User: What surface does this antibody Fv cover on its target, a bacterial 4Fe-4S dicluster domain-containing protein?

Target: MLVIYPKWCKACGICYDLCPQGTLDSDDEGKVYIKYPETCTGCRICELHCPDFAILVTGEPRKAPKAPDK

Starting design: VH: QVQLVQSGAEVKKPGSSVKVSCKASGGSSRFVYDSWVRQAPGQGLEWMGWIMELAGMDNYAQKFQGRVIITADESSNTAYMELNSLKSEDTAVYYCAKHSPRLAYDSSRYYAEWEAIWGQGTMVTVSS VL: DIVLTQTPLSLPVSLGDQASISCRSSQSSKDRRRTLYNHWYLQKPGQSPKLLIYKVSNRASGVPDRFSGSGSGTDFTLKISRVEAEDLGVYFCSQGYKFRDLTFGAGTKLELK

Structure prediction before any mutation:
């Protein structure tokens, strides 16, 4: 579903700022990691906005759940 | 630079509907959120809802649930907000806002710099 | 629901003064599933709001460094080190999950005394 290449990641934070499901988070160096892999819907927003191609989305997207809790 | 241009002012009767447009032009920003905020005369800002079209997600403030529909047409770079069953208390200026991150670099690190672009506002007057 | 309380509601100043505006949230910014972020907007007379500070302390593009934001938990502050005429208007704090599900404070009017 998600593939991360940490060596390519420059710790800009765009991907985990964007993720609507909270799937991604930052490590101690600010680099992206997958915190909750089961929440990924495959929407590809993180891939589309990663300037370093450090994160890729594979497979078919899943239907998003109902609107998230406030 | 990118500008958001909204459709013109409207005068509506109670019980009717309004659909306000918001067109982005003049840039290449990849917007992530399309949101709508209104401001009644002499009052503060009130969030109405957002869409994240690429994620297939939306959410609406409870106050507007069932009365508001936010949509986007990527082919025309235009977002829309439709508010149904208008009441006099819906008289307000309606703003669209679009948000995007972009890569920035400072000293020795990369970071996300966020931009928020607002339309000029659309006055909707609901008179009984 | 999140309630944001801004103080003061009106802040008269002279040009060159320092200004400080507070925003208190009814909920802590630490939500286990999603992080609440505090933002600041400026609405000048006759204009639409503009993003000033996002995610507590980051200046938006083009915002002068005389503006700074700080805070954590429930208490957030916007400071202007030296007020200029172009800074006059109404300042709104807001909170949301990133830029989603926003709630706004009532506003603080920065005006000449």
């Amino acid at each position: 579903m998600l593939v991360i290449y940490p060596k390519w990641c420059k710790a800009c934070g765009i991907c985990y700022d964007l993720c609507p499901q909270g799937t991604l988070d930052s490590d101690d160096e600010g680099k992206v990691y997958i915190k909750y892999p089961e929440t990924c819907t495959g929407c590809r927003i993180c891939e589309l906005h990663c300037p370093d191609f450090a994160i890729l989305v594979t497979g078919e997207p899943r239907k998003a759940p109902k609107a998230p809790d406030k | 630079q990118v500008q958001l241009v909204q459709s013109g002012a409207e005068v509506k009767k109670p019980g009717s509907s309004v659909k306000v447009s918001c067109k982005a032009s003049g840039g290449s920003s990849r917007f992530v959120y399309d949101s709508w905020v209104r401001q009644a005369p002499g009052q503060g800002l009130e969030w109405m809802g957002w869409i994240m079209e690429l994620a297939g997600m939306d959410n609406y403030a409870q106050k507007f649930q069932g009365r508001v529909i936010i949509t986007a047409d990527e082919s025309s770079n235009t977002a829309y907000m439709e508010l149904n069953s208008l009441k006099s208390e819906d008289t307000a200026v309606y703003y669209c806002a679009k948000h995007s991150p972009r890569l920035a670099y400072d000293s020795s690190r990369y970071y996300a710099e966020w931009e928020a672009i607002w339309g000029q506002g659309t006055m909707v007057t609901v008179s009984s | 629901d999140i309630v944001l309380t801004q103080t003061p509601l009106s802040l008269p100043v002279s040009l060159g003064d320092q200004a400080s505006i507070s925003c208190r949230s009814s909920q802590s910014s630490k939500d286990r599933r999603r992080t609440l972020y505090n933002h600041w907007y400026l609405q000048k007379p006759g204009q639409s709001p503009k993003l000033l500070i996002y995610k507590v302390s980051n200046r938006a593009s083009g915002v002068p460094d005389r503006f700074s934001g700080s805070g954590s938990g429930t208490d957030f502050t916007l400071k202007i080190s030296r007020v200029e005429a172009e800074d006059l208007g109404v300042y709104f704090c807001s909170q949301g999950y990133k830029f989603r599900d926003l709630t706004f404070g009532a506003g603080t009017k920065l005006e000449l005394k």

Model: It covers a largely hydrophobic patch of helix and loop formed by C12, I14, L18, P20, C43, I45 and P51, along with the acidic D17. The structures and binding outcomes here are all computed, not measured. Binder residues are marked HC (heavy chain) or LC (light chain), and unmarked ones are the target's. Numbering runs sequentially along each chain.

User: HC Y110, in CDR-H3, lies against K10 and C12. How would you describe the impact of HC Y110S on binding?

Model: Negligible, the prediction suggests, so the starting design stays. Serine still touches C12 and hydrogen-bonds to the K10 backbone, which may offset losing the ring.

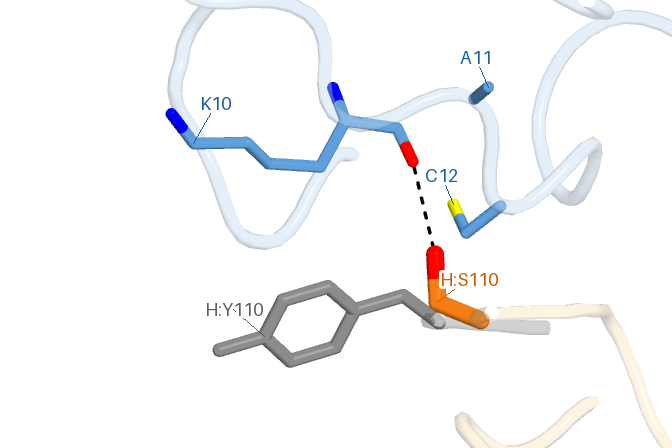
HC Y110S beside K10 and C12, with the old side chain gray, the new one orange and target residues blue. Here and below, any dashes link polar atoms that lie close in one sampled model; the discussion ignores those that don't recur across predictions.

User: HC A55 rests on C43, LC K55 forms a salt bridge with D17, and HC W50 and LC D101 make no steady contact. How do HC W50F, HC A55F, LC K55R and LC D101T together affect recognition?

Model: Predicted recognition suffers, and the variant is dropped. No reliable pose emerges. Phenylalanine may crowd C43, but any of the four could be responsible.

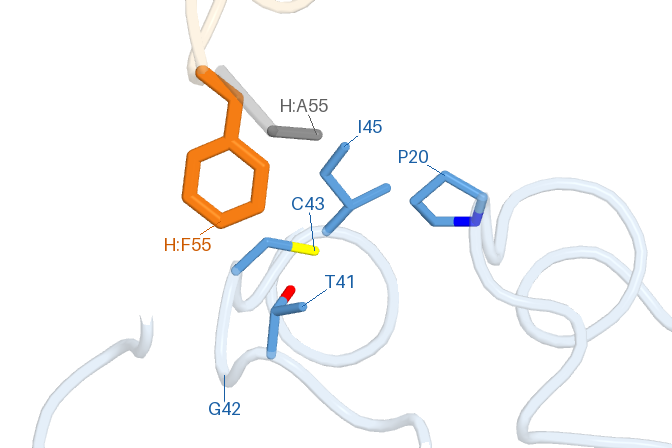
HC A55F near C43 and I45, laid onto the earlier pose.

User: Is LC D101Y alone, at that non-contacting CDR-L3 position, expected to enhance or reduce affinity?

Model: It is expected to do neither, and is not kept. The tyrosine only grazes K70, probably burying too little surface to matter.

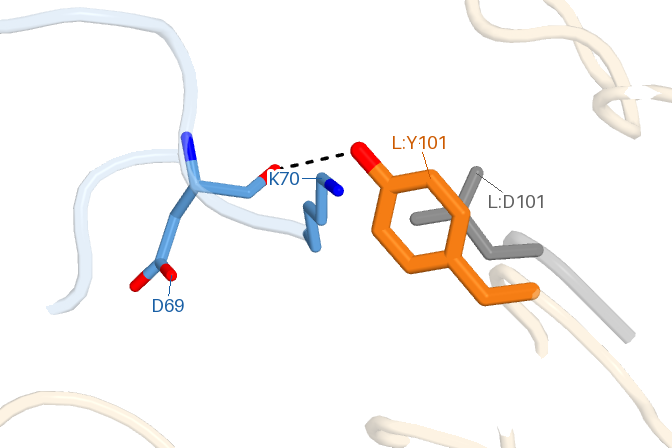
LC D101Y near D69 and K70.

User: LC R33 has no steady partner, LC K98 touches D17, and LC R100 lies on P20, hydrogen-bonding to its backbone. What do LC R33N, LC K98P and LC R100N do to affinity?

Model: They raise predicted affinity, making this the best design so far. LC N33 settles against P68, D69 and K70, with hydrogen bonds to the backbone of the last two. LC P98 still touches D17, LC N100 only brushes P20, and HC V32 gains H49. Engaging the target's tail may help, though no substitution can be credited individually.

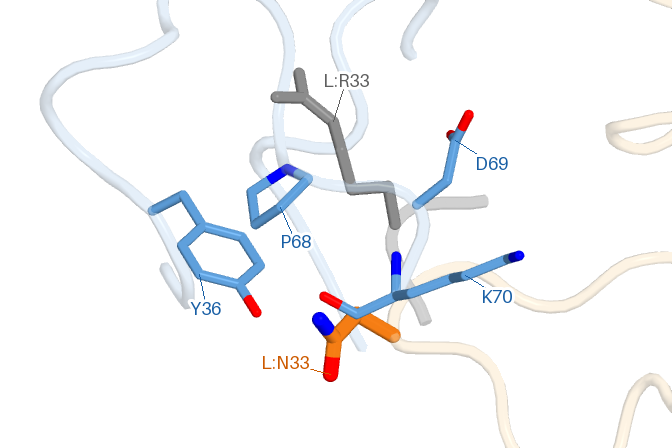
LC R33N beside P68, D69 and K70.

User: HC M52, in CDR-H2, sits on P20 and I45, HC Y110 on K10 and C12, and LC R32 grazes D69. Does binding rise with HC M52Y, HC Y110W and LC R32I?

Model: No, it falls in the prediction, so they are discarded. The binder shifts. HC Y52 keeps I45 and hydrogen-bonds to H49 but leaves P20, HC W110 loses C12, and LC I32 has no steady partner. HC L54 also loses I45. The larger rings may disturb the hydrophobic fit more than new contacts can repay.

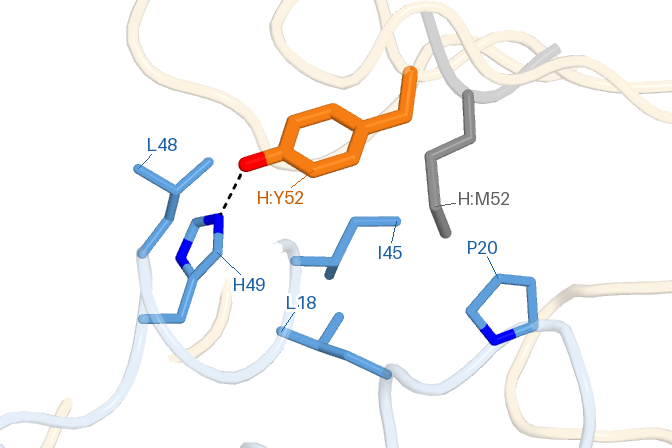
HC M52Y among P20, I45 and H49.

User: HC A112 touches I14 and makes a backbone-to-backbone hydrogen bond with C12, while LC N100 brushes P20. Is a variant with HC Y110Q, HC A112M and LC N100S likely to gain or lose affinity?

Model: It is predicted to lose affinity and is set aside. There is no dependable pose to inspect. Methionine might be too long where the backbones meet, but its effect is not isolated.

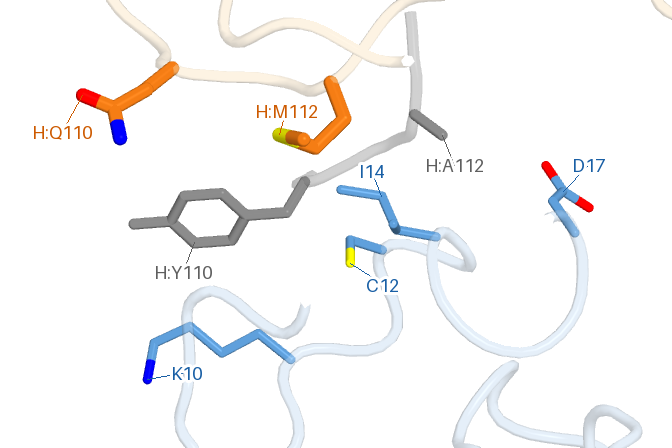
HC A112M and HC Y110Q near K10, C12 and I14, laid onto the earlier pose.

User: HC F31, in CDR-H1, makes no steady target contact. What is the impact of HC F31Y?

Model: Positive, according to the prediction, and this becomes the best design so far. Tyrosine makes no steady contact either, so the contacts do not explain the gain.

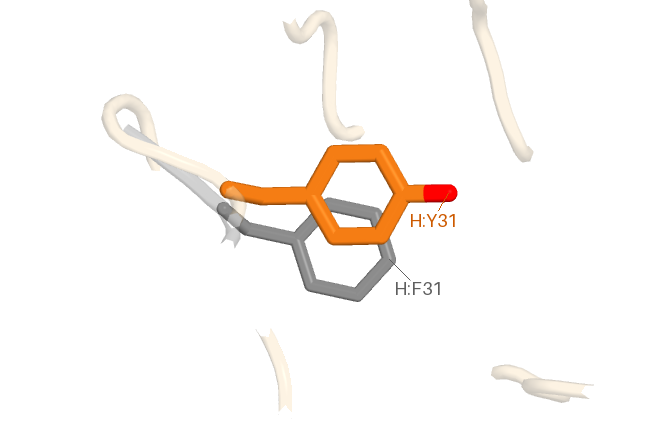
HC F31Y, with no target residue close enough to draw.

User: HC L103 lies on C12 and P51, HC Y110 on K10 and C12, and LC R34 on G22 and A67. What happens to recognition with HC L103V, HC Y110F and LC R34A?

Model: Predicted recognition suffers badly, and none is kept. In a shifted pose, HC V103 trades C12 for I14, HC F110 hardly reaches K10 or C12, and LC A34 loses both partners. Trimming three contacting side chains together probably loosens the fit.

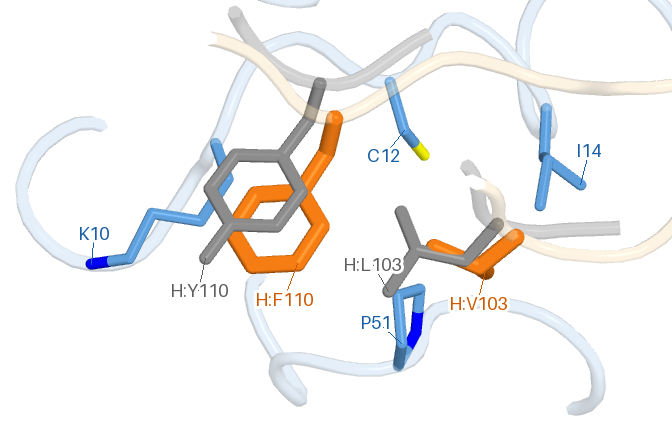
HC L103V and HC Y110F near K10, C12, I14 and P51.

User: HC Y33 skims D17 and L18, LC R32 skims D69 and K70, LC R34 rests on G22 and A67, and LC N100 brushes P20. Are HC Y33W, LC R32K, LC R34H and LC N100R expected to be enhancing or reducing?

Model: They are expected to reduce affinity, and are dropped. HC W33 meets L18, LC K32 hydrogen-bonds to the L24 backbone, and LC H34 to D27 and D28. However, the binder moves, LC R100 has no steady partner, and HC Y110 loses K10 and C12. The new polar contacts seem not to compensate.

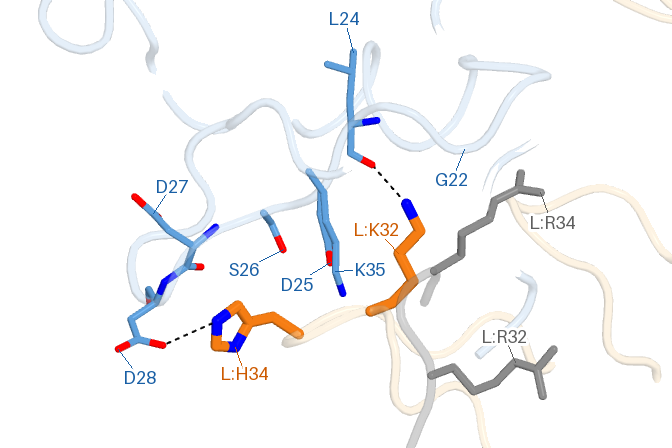
LC R34H and LC R32K near L24, D25, D27 and D28, with the old binder laid onto the new pose.

User: HC M52 covers P20 and I45. What does HC M52F alone do to affinity?

Model: It sharply reduces predicted affinity, so methionine stays. No convincing pose is found. A flexible chain can probably mould itself between these residues where a rigid ring cannot.

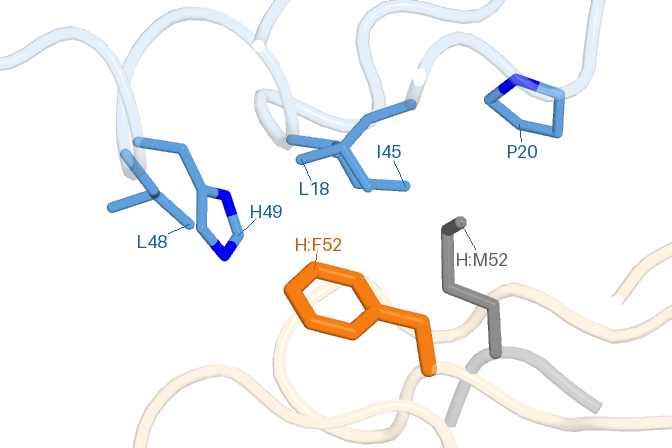
HC M52F near L18, P20 and I45.

User: HC Y110 still lies on K10 and C12. Does binding rise after HC Y110N?

Model: No, predicted binding falls, and tyrosine stays. Asparagine touches the same two residues, so the contacts give no clear explanation. Nor does size alone, since serine is tolerated in the starting design.

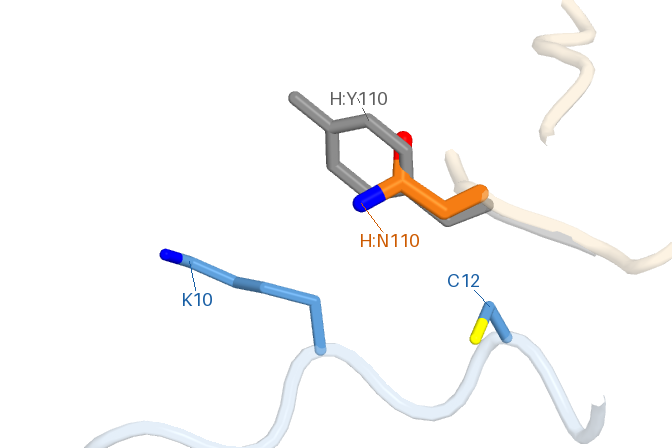
HC Y110N beside K10 and C12.

User: HC R102 grazes I14, LC Q27 grazes K70, and LC R34 rests on G22 and A67. Would HC R102F, LC Q27E and LC R34D gain or lose affinity?

Model: They are predicted to lose a great deal, with no trustworthy pose, and are rejected. All three make the binder more negative, which may suit a surface carrying D17, D25 and D69 poorly.

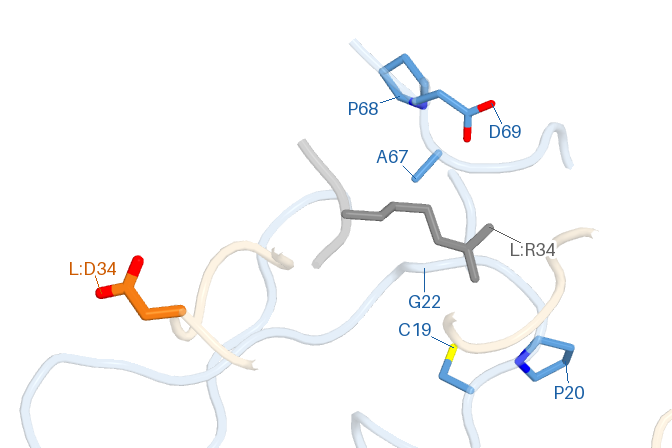
LC R34D near G22, A67 and D69, laid onto the earlier pose.

User: HC M57 touches P20, and HC P101 touches I14 and L18. LC R32 skims D69 and K70, and LC Y97 skims D17 and D69. How would you describe the impact of HC M57S, HC P101V, LC R32S and LC Y97R?

Model: Positive in the prediction, giving a new best design so far. HC S57 keeps P20 and hydrogen-bonds to K66, HC V101 keeps I14 and L18, and LC S32 has no steady partner. LC R97 forms a salt bridge with D25 and hydrogen-bonds to the Y16 backbone. As the pose adjusts, LC N33 bonds to D25 and LC Y37 to D17. Better pairing with these acids plausibly contributes, though the four changes are not separated.

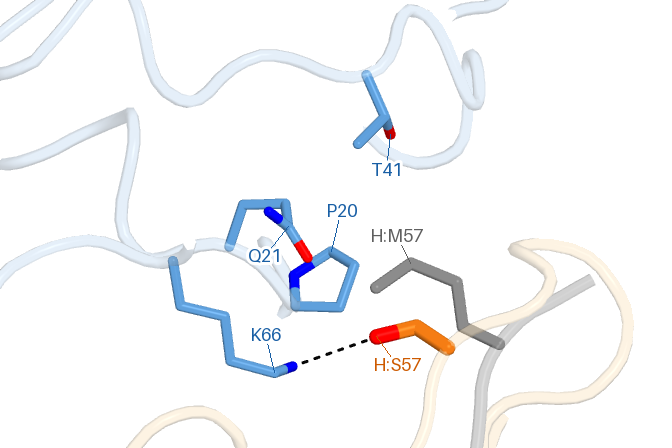
HC M57S beside P20 and K66.

User: HC A112 holds C12 and I14, LC F99 covers P20, Q21 and G22, and LC D101 grazes D69. How do HC A112V, LC F99Y and LC D101G affect recognition?

Model: Predicted recognition looks essentially the same, so they are not adopted. LC Y99 adds A67 and a hydrogen bond to the P68 backbone, while LC G101 has no steady contact. HC V112 touches C12 and I14 without the backbone bond, and HC L103 loses both residues. Gains and losses may cancel.

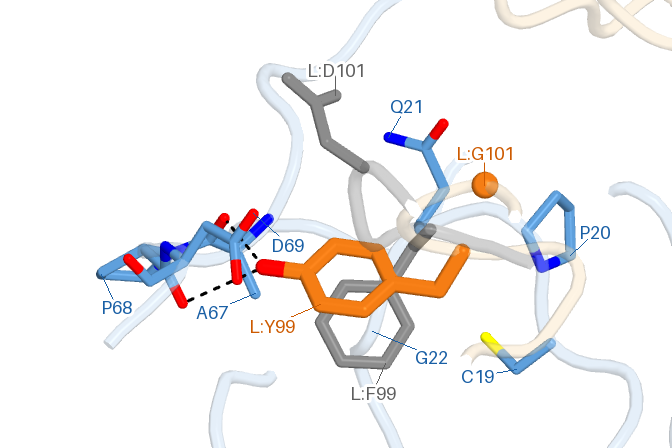
LC F99Y and LC D101G near P20, G22, P68 and D69.

User: Is LC F99P, replacing that ring over P20, Q21 and G22, expected to enhance or reduce affinity?

Model: Neither is expected, and phenylalanine stays. Proline keeps P20 and G22, which may suffice, although the Q21 contact and the salt bridge from LC R97 to D25 disappear.

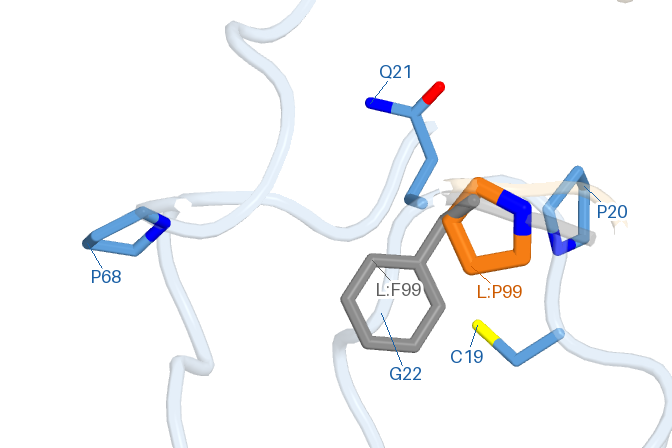
LC F99P beside P20, Q21 and G22.

User: HC M52 now touches L18 as well as P20 and I45. What does HC M52F do to affinity in this setting?

Model: It again reduces predicted affinity sharply and is rejected. Phenylalanine retains only I45, while HC V32 loses H49, HC A55 loses C43 and LC N33 loses its bond to D25. The ring apparently keeps its neighbours from seating properly.

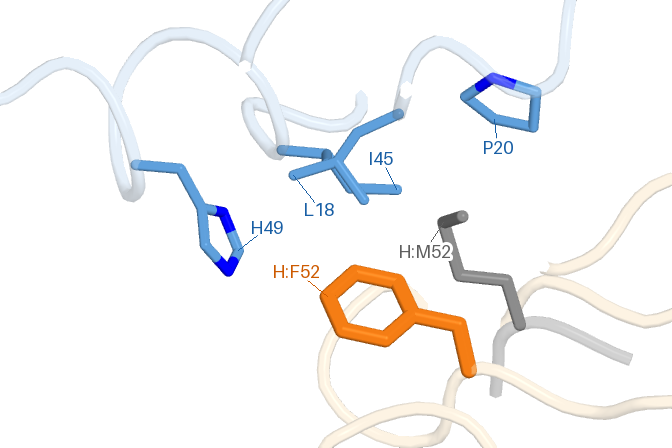
HC M52F among L18, P20, I45 and H49.

User: HC A55 rests on C43 and I45, the HC D58 backbone bonds to K66, and LC Y37 hydrogen-bonds to D17. Does binding rise with HC A55E, HC D58E and LC Y37L?

Model: No, it falls steeply in the model, and the variant is dropped. The pose moves, HC E55 keeps only C43, HC E58 loses K66, LC L37 leaves D17, and LC R97 loses Y16 and D25. Placing a charge against a hydrophobic patch and removing a hydroxyl from D17 could both be costly.

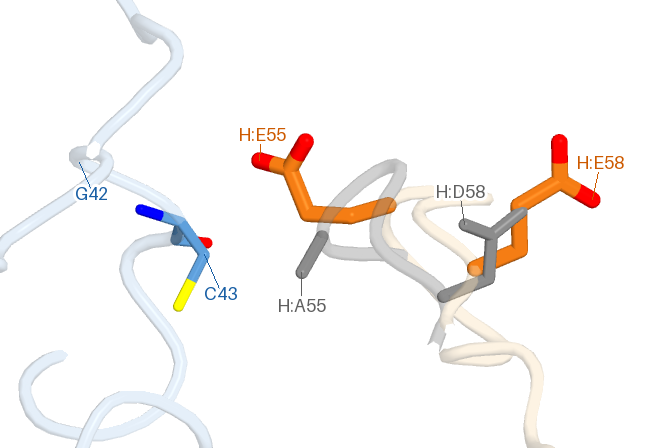
HC A55E and HC D58E with G42 and C43, the old binder laid onto the new pose.

User: HC S57 touches P20 and bonds to K66, HC S108 has no steady contact, and LC F99 covers P20 to G22. Are HC S57M, HC S108G and LC F99P likely to gain or lose affinity?

Model: They are predicted to lose it, and are not kept. The binder shifts, HC M57 and LC P99 touch only P20, and HC G108 remains out of contact. Since LC F99P alone is tolerated, the HC changes or the combination seem responsible, perhaps through the lost K66 bond.

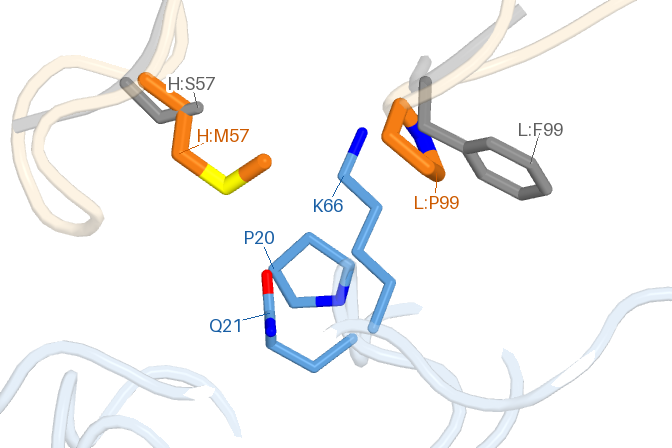
LC F99P and HC S57M near P20, Q21 and K66, with the old binder laid onto the new pose.

User: Which design is best overall, and what does this target want from a binder?

Model: The best carries HC F31Y, HC M57S and HC P101V with LC R32S, LC R33N, LC Y97R, LC K98P and LC R100N. It is predicted to bind far better than the start, with a confidently modelled interface.

Final design: VH: QVQLVQSGAEVKKPGSSVKVSCKASGGSSRYVYDSWVRQAPGQGLEWMGWIMELAGSDNYAQKFQGRVIITADESSNTAYMELNSLKSEDTAVYYCAKHSVRLAYDSSRYYAEWEAIWGQGTMVTVSS VL: DIVLTQTPLSLPVSLGDQASISCRSSQSSKDSNRTLYNHWYLQKPGQSPKLLIYKVSNRASGVPDRFSGSGSGTDFTLKISRVEAEDLGVYFCSQGRPFNDLTFGAGTKLELK

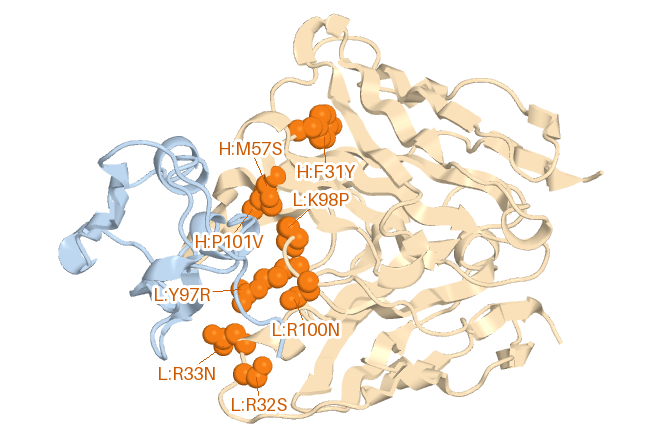
The final complex, target pale blue and binder pale orange, with side chains that differ from the start as orange spheres.

The predictions favor mostly aliphatic side chains on the hydrophobic patch: flexible HC M52 across L18, P20 and I45, small HC A55 at C43, and HC V32, HC V101 and HC L103 over L18, I14 and C12. HC A112 bonds to the C12 backbone, with HC Y110 alongside. Tyrosine is also favored at HC 31, for reasons the contacts leave unclear.

Around that patch they favor hydrogen-bond donors and positive charges. HC W114, LC Y37 and LC K55 meet D17, LC N33 and LC R97 meet D25, LC R34 and LC N100 meet D69, and HC S57 reaches K66. Support for these comes from modelled contacts and grouped substitutions. LC 99 and LC 101 tolerate some variety.

The clearest things to avoid are an aromatic ring at HC 52 and asparagine at HC 110. Combinations that replace LC R34, add acidic residues or enlarge HC A55 are also predicted to bind worse.